Student: The surface this nanobody covers is a helix, with nearby strand and loop residues, on a DUF2922 domain-containing protein from Bacillaceae.

The target is: MENVLELYFLTEEGKTAKLSIDNPKMPVDQEAVRQAMDIIIESKVFLTKSGFYVSKEEAQLVETAKTEYSFM

The starting binder is: EVQLVESGGGLVQPGRSLTLSCAASGFTVSTAAMGWYRQAPGKQRELVALIFKGLTIYADSVKGRFTISRDNAKNSIYLQMNSLRPEDTALYYCAKLAYPGSDDPESKYNYWGQGTQVTVSS

Computed backbone of the complex, before any changes:
């Protein structure tokens, strides 16, 4: 199983921006994610074409399971 | 008193590796938001990597090449830099990042080290 934690932010110009974390430490600590997103916004660490991140929209844990079917 | 001391910078050829170290004092790195920033001449300081609790976050330009890590026993963070490019040339800063929701008075401000120079050149 592969996991990606996707963080979604609203930018200054009102666009949605995504920041992805591959293979996050499991289980995901929801409070730590919330705090990390607040830190990212406050520190103004990412500048996009539509401005800095200004608010949190959501976070999603995307889990991918693969089943292989062999036709030998 | 919050102190951050970077080391490990130097002159290296493209494609080589370096490990930067940041020794912290006056706070515990395991509970802090810590990061590596860099600033090239004539450019703004930019985030390279951030570590907070179980989360690690990287700038797109370094994903897959750089790894941030933490050693709680040594109260230190590291930046492993692989496959270095001339574009990675910069002064690299260790930082303790402000966290607005913290009750810790030391979390009201960003703190920066003095920086360690990394130069990638033939």
């Amino acid at each position: 199983m592969e996991n990606v934690l996707e963080l979604y932010f609203l930018t200054e110009e009102g666009k949605t921006a995504k920041l992805s974390i591959d293979n996050p430490k499991m289980p995901v600590d929801q409070e730590a994610v919330r705090q990390a997103m607040d830190i990212i916004i406050e520190s103004k660490v990412f500048l996009t074409k539509s401005g800095f991140y200004v608010s949190k929209e959501e976070a999603q844990l995307v889990e991918t399971a693969k089943t292989e079917y062999s036709f030998m | 008193e919050v102190q951050l001391v970077e080391s490990g910078g130097g002159l290296v050829q493209p494609g080589r590796s370096l490990t930067l170290s940041c020794a912290a004092s006056g706070f515990t790195v395991s509970t802090a938001a810590m990061g590596w920033y860099r600033q090239a001449p004539g450019k703004q300081r930019e985030l390279v990597a951030l570590i907070f609790k179980g989360l690690t976050i990287y700038a797109d330009s370094v994903k897959g090449r750089f790894t941030i890590s933490r050693d709680n026993a040594k109260n230190s963070i590291y930046l492993q830099m692989n496959s270095l490019r001339p574009e990675d040339t910069a002064l690299y800063y260790c930082a303790k990042l402000a966290y607005p929701g913290s009750d810790d008075p030391e979390s009201k401000y960003n703190y920066w080290g003095q920086g360690t120079q990394v130069t990638v050149s033939s």

How do they meet?

Tutor: The binder's CDR2 and CDR3 lie against the target helix around Gln35 and Ile39, while its framework covers target Val45 and Phe46. Numbering is sequential along each chain. All structures and binding outcomes here are computed predictions, not measurements.

Student: Call the best design so far the template. What does F52L/Y58F in CDR2 do?

Tutor: It is predicted to be harmless, and the template stays. Binder Phe52 rests on target Gln35, Ala36 and Ile39; leucine trades Ile39 for Ala32. Position 58 loses only a marginal contact, and binder Lys53 stops hydrogen bonding to target Gln35.

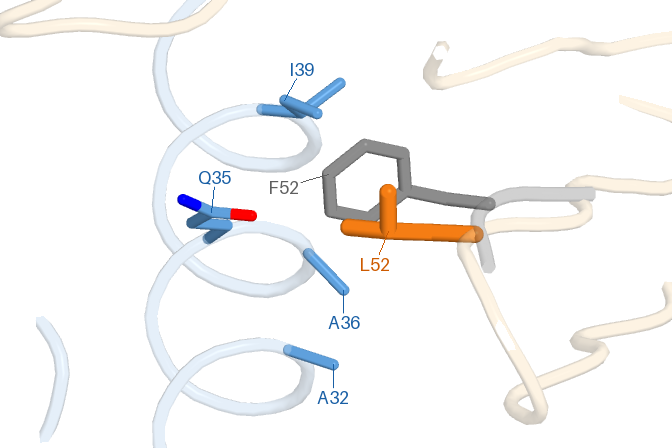
F52L beside target Ala32, Gln35, Ala36 and Ile39, with the old side chain gray, the new orange and the target blue. These views use one predicted model apiece and draw its polar contacts as dashes; the text follows the consensus of the predictions, so the two can differ.

Student: And F52H/T56W?

Tutor: Predicted affinity is about the same. Binder His52 replaces packing with a hydrogen bond to target Gln35, and the large Trp56 reaches target Pro24 and Lys25. These changes may offset each other.

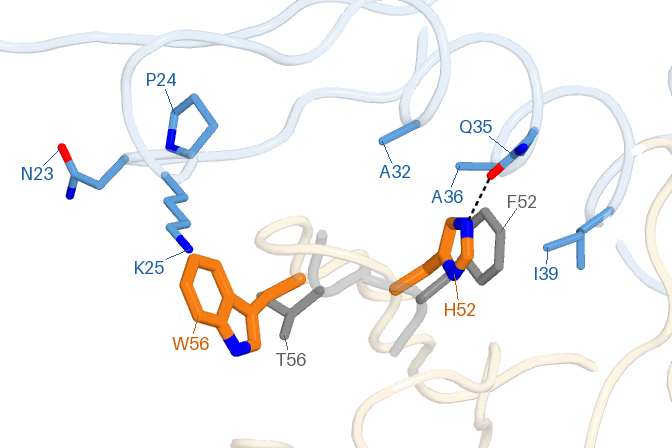
F52H/T56W with target Pro24, Lys25, Gln35 and Ile39.

Student: What about G54F/Y99R?

Tutor: That pair is predicted to be harmless. In CDR2, Phe54 leans on target Lys25, which glycine only grazes. In CDR3, Arg99 keeps tyrosine's contact with target Ile39 but not Gln35.

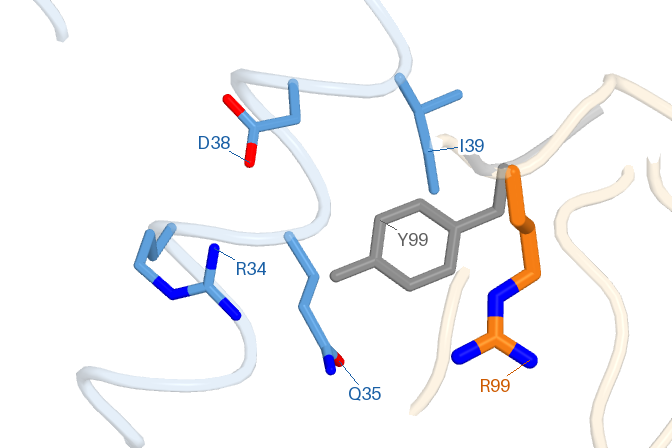
Y99R near target Gln35, Asp38 and Ile39.

Student: How does F52R/K53E fare?

Tutor: Predicted affinity is lower, and the binder cannot be placed reliably. Arginine may suit the mostly nonpolar patch under binder Phe52 poorly, but the charge also reverses at position 53, beside target Ala32 and Gln35, so either could be responsible.

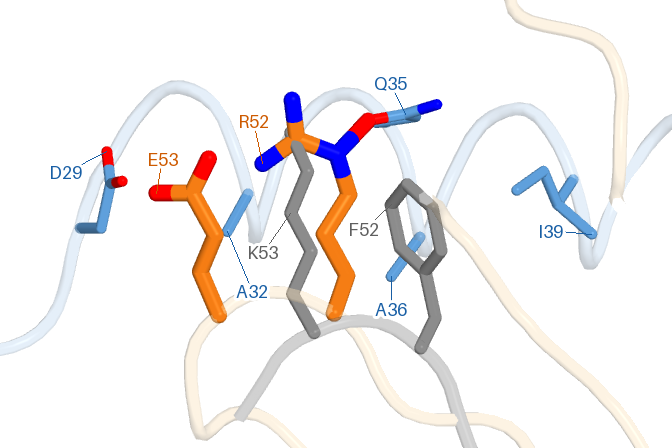
F52R/K53E with target Asp29, Ala32, Gln35 and Ile39.

Student: What happens with G54D/A98L?

Tutor: It is predicted to be helpful and becomes the template. Binder Asp54 forms a salt bridge with the positively charged target Lys25. Leu98, longer than alanine, extends from CDR3 to target Glu42, and its neighbors Leu97 and Pro100 add contacts. Either swap could supply the gain.

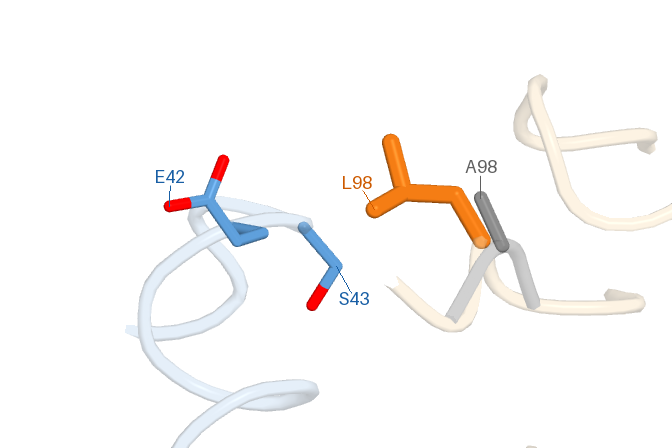
A98L beside target Glu42 and Ser43.

Student: And Y99N/N110H, both in CDR3?

Tutor: Predicted affinity is higher, so both carry forward. The compact Asn99 keeps tyrosine's hydrogen bond to target Gln35 and its contact with Ile39. His110 settles against target Ser43, which asparagine hardly reaches. The gain comes despite binder Lys53 losing its hydrogen bond.

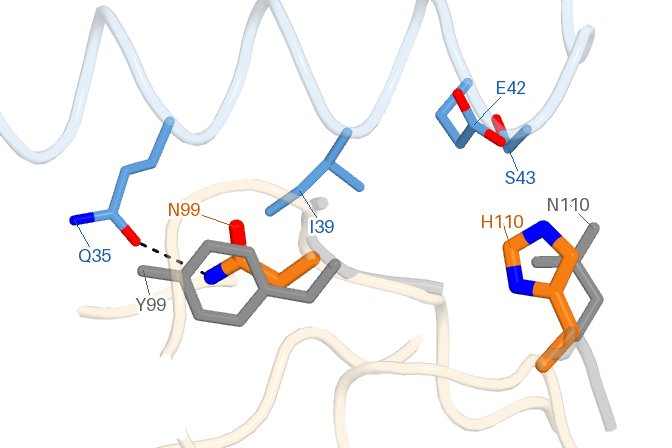
Y99N/N110H with target Gln35, Ile39, Glu42 and Ser43.

Student: What does L50R/F52T do?

Tutor: It is predicted to be very harmful, leaving no dependable binding arrangement. Binder Leu50 sits at the edge of target Ile39 and Ile40, so arginine may bring a charge into oily surroundings. Threonine also removes the ring that covers the helix.

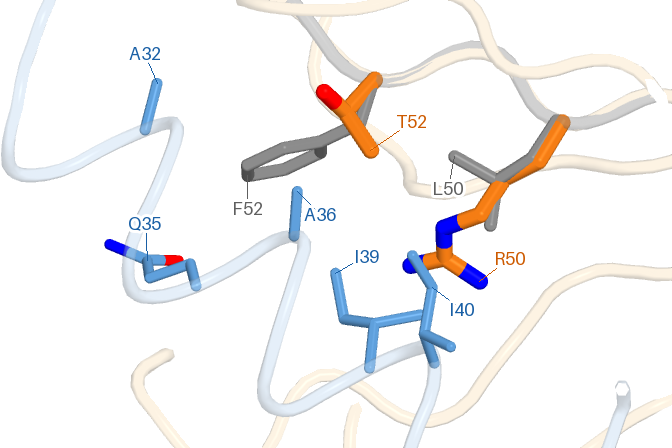
L50R/F52T laid onto the template's pose, near target Ala36, Ile39 and Ile40.

Student: How about L55D/G101L?

Tutor: Predicted affinity is far lower, and the binder's placement is uncertain. Leu55 in CDR2 covers target Ala32 and Val33, a plausibly poor home for aspartate's charge. Replacing the flexible Gly101 in CDR3 could also contribute.

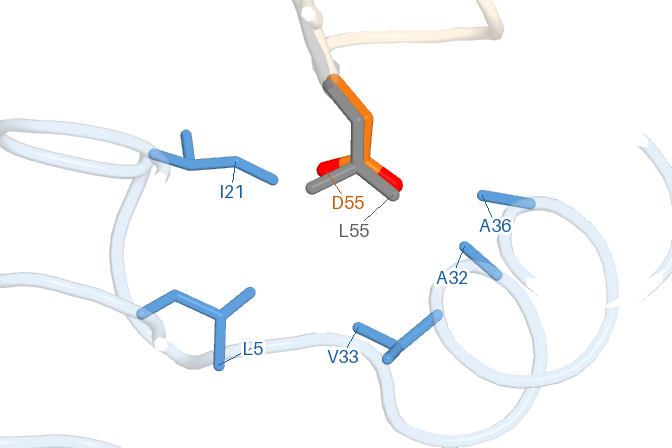
L55D laid onto the template's pose, near target Ile21, Ala32 and Val33.

Student: And L50I/T56F?

Tutor: These swaps are predicted to be harmless but are not kept. Before and after, both CDR2 positions only skim the target, around Ile40 and Ile21, so the added ring finds no real packing.

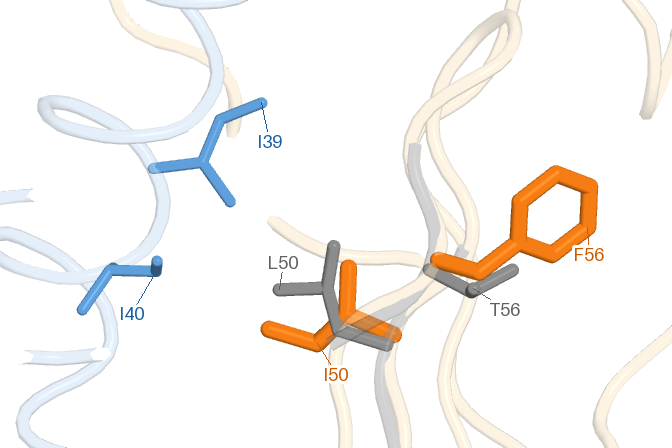
L50I/T56F with target Ile39 and Ile40.

Student: What comes of T56S/L97V?

Tutor: Predicted affinity is essentially unchanged. Binder position 56 stays peripheral, the shorter Val97 draws back from target Ile39, and binder Asn99 loses its hydrogen bond. Apparently some loosening here is tolerated.

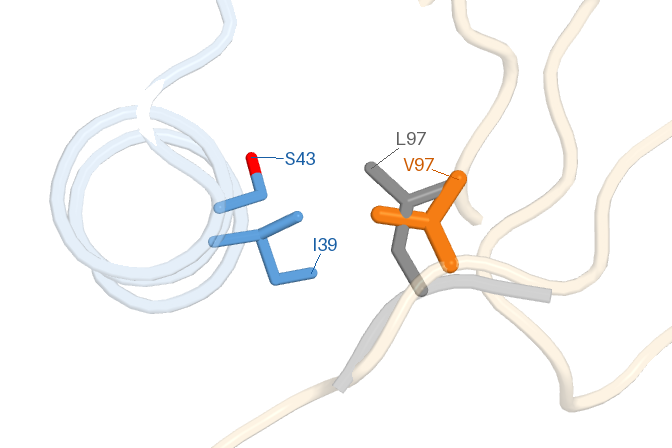
L97V beside target Ile39 and Ser43.

Student: What about K53M/N99F?

Tutor: The pair is predicted to be harmful. Binder Met53 touches target Ala32 as lysine does, while Phe99 lies against target Gln35 but cannot hydrogen bond to it. That may matter, as may framework Tyr37 leaving target Val45.

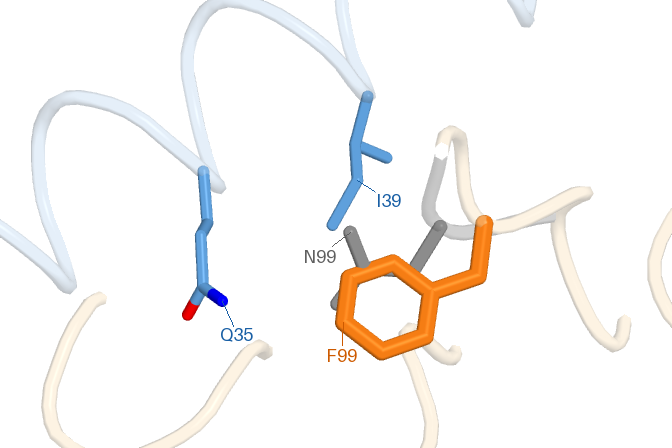
N99F beside target Gln35 and Ile39.

Student: And F52H/K53Y?

Tutor: Predicted affinity holds level, and the template stays. Binder His52 covers less helix but touches target Ile39 and hydrogen bonds to Gln35, while Tyr53 retains target Ala32. Histidine's flat, polar ring seems a workable substitute for phenylalanine.

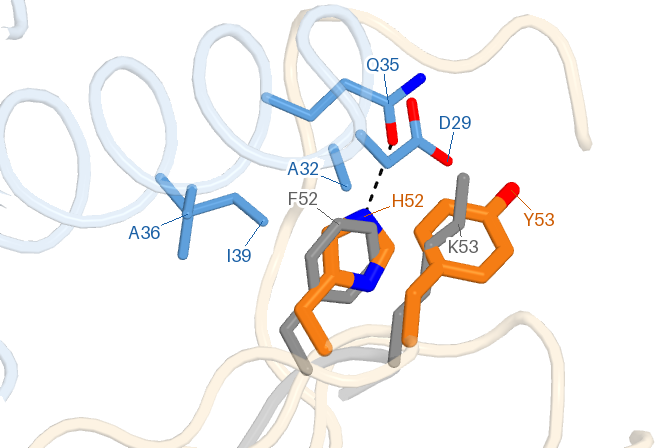
F52H/K53Y with target Ala32, Gln35 and Ile39.

Student: How does N99G/P100L fare?

Tutor: Predicted affinity is lower. Binder Gly99 gives up target Gln35 and Ile39, although Leu100 keeps proline's contacts and adds Gln35. Introducing glycine while removing proline probably also makes CDR3 floppier.

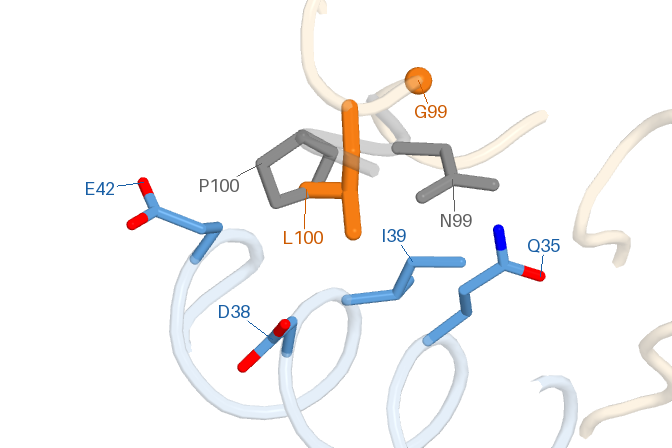
N99G/P100L with target Gln35, Asp38, Ile39 and Glu42.

Student: What about L98A/P100L?

Tutor: It is predicted to be harmful. Binder Ala98 scarcely reaches target Glu42, and Leu100 lacks proline's contacts with target Asp38 and Ile39. Thinner packing is a likely cause, though neither swap is isolated.

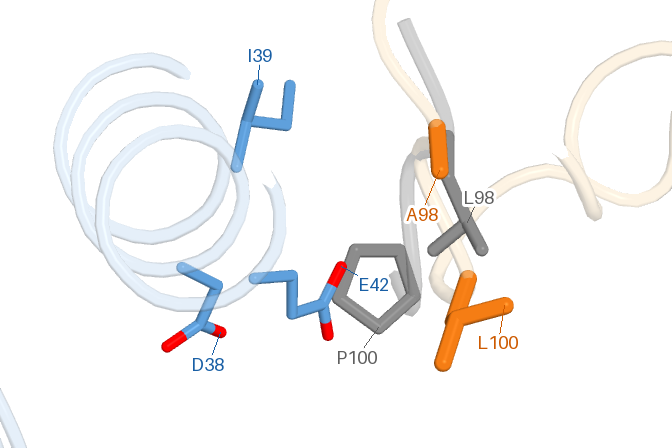
L98A/P100L beside target Asp38, Ile39 and Glu42.

Student: And H110E alone?

Tutor: Predicted affinity is higher, making this the template. Binder His110 touches target Ser43, whereas Glu110 has no stable partner, so local contacts do not explain the gain. Binder Ile57 picks up target Leu19 and Ile40, which may reflect a shift in seating.

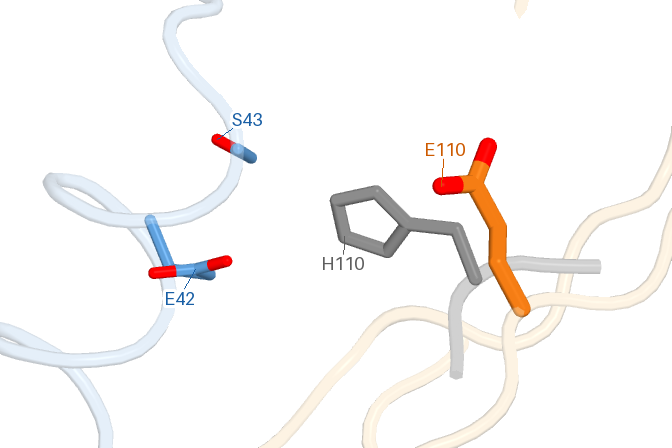
H110E near target Glu42 and Ser43.

Student: What does L98A/N99Y do?

Tutor: Restoring these starting residues is predicted to be harmful. Binder Ala98 loses target Glu42, while Tyr99 still hydrogen bonds to target Gln35. The missing leucine is a reasonable suspect, but tyrosine's bulk could also count.

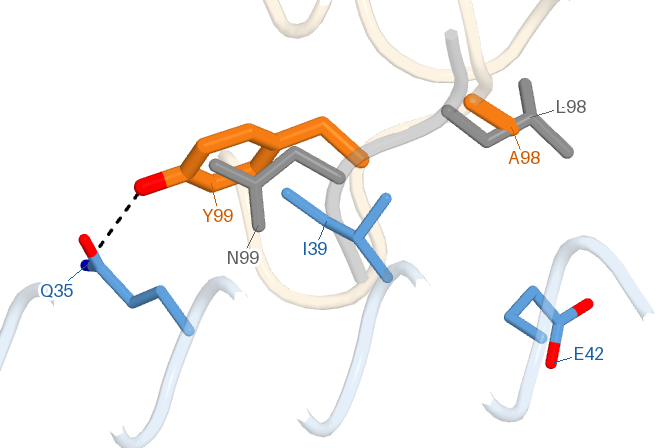
L98A/N99Y with target Gln35, Ile39 and Glu42.

Student: How about D54Y?

Tutor: Predicted affinity is lower. Binder Tyr54 spreads over target Lys25, Val28 and Asp29 and hydrogen bonds to the Asp29 backbone, but the salt bridge is gone. Charge pairing seems worth more here than wider contact.

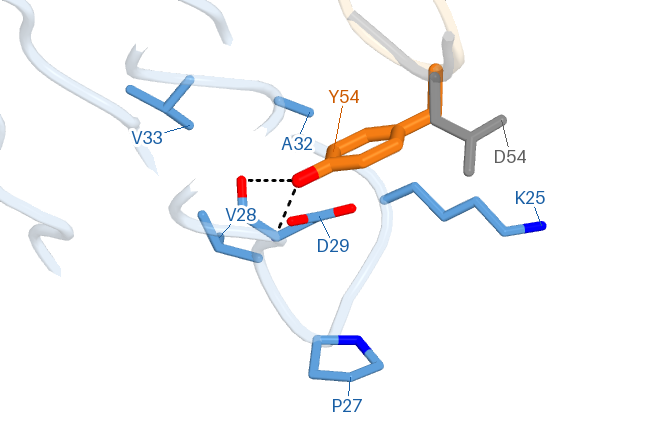
D54Y beside target Lys25, Val28 and Asp29.

Student: And F52L alone?

Tutor: It is predicted to be very harmful. Binder Leu52 keeps target Ala32 and Gln35 but loses Ala36 and Ile39, and a new salt bridge from binder Lys53 to target Asp29 does not compensate. Since the starting design tolerates this swap alongside Y58F, the ring's value probably depends on the surrounding residues.

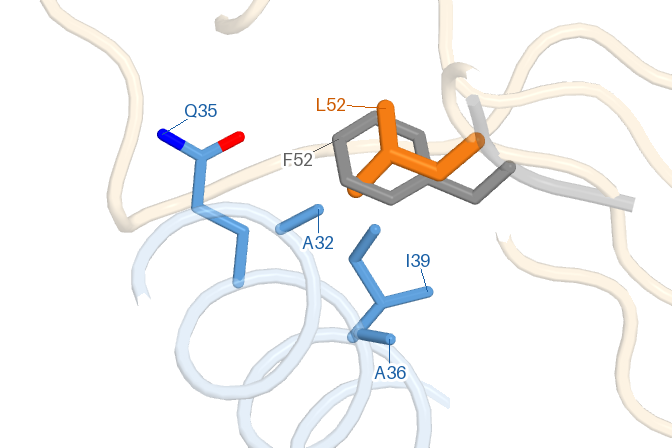
F52L with target Ala32, Gln35, Ala36 and Ile39.

Student: Which design is best overall?

Tutor: The one carrying G54D/A98L/Y99N/N110E. Its predicted affinity is far higher than the starting binder's, with moderate confidence in the modelled interface.

Its sequence is: EVQLVESGGGLVQPGRSLTLSCAASGFTVSTAAMGWYRQAPGKQRELVALIFKDLTIYADSVKGRFTISRDNAKNSIYLQMNSLRPEDTALYYCAKLLNPGSDDPESKYEYWGQGTQVTVSS

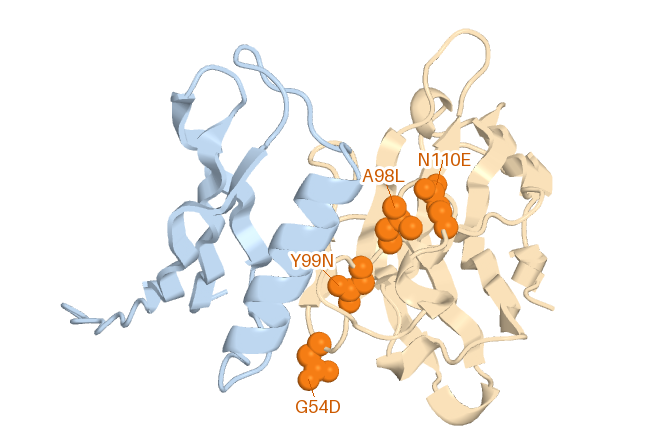
The final complex, with the target pale blue, the binder pale orange and side chains that differ from the start as orange spheres.

Student: So what does this target want from a binder?

Tutor: The predictions favor nonpolar cover of the helix, with polar partners at its edges. On the binder, that means a ring at 52, Leu55 over target Ala32 and Val33, and Leu98 and Pro100 near target Glu42. Binder Ala33, Tyr37, Leu47 and Ile57 add packing, though no swap tests them.

They also favor aspartate at 54 to pair with target Lys25, a compact hydrogen bonder such as asparagine at 99 facing target Gln35, and, for unclear reasons, glutamate at 110. Binder position 56 accepts small and large side chains alike.

In this final setting, they argue against leucine at 52 and tyrosine at 54. On the weaker evidence of paired swaps, they also discourage charges at 50, 52 or 55, and trimming or loosening CDR3 at 98 to 100.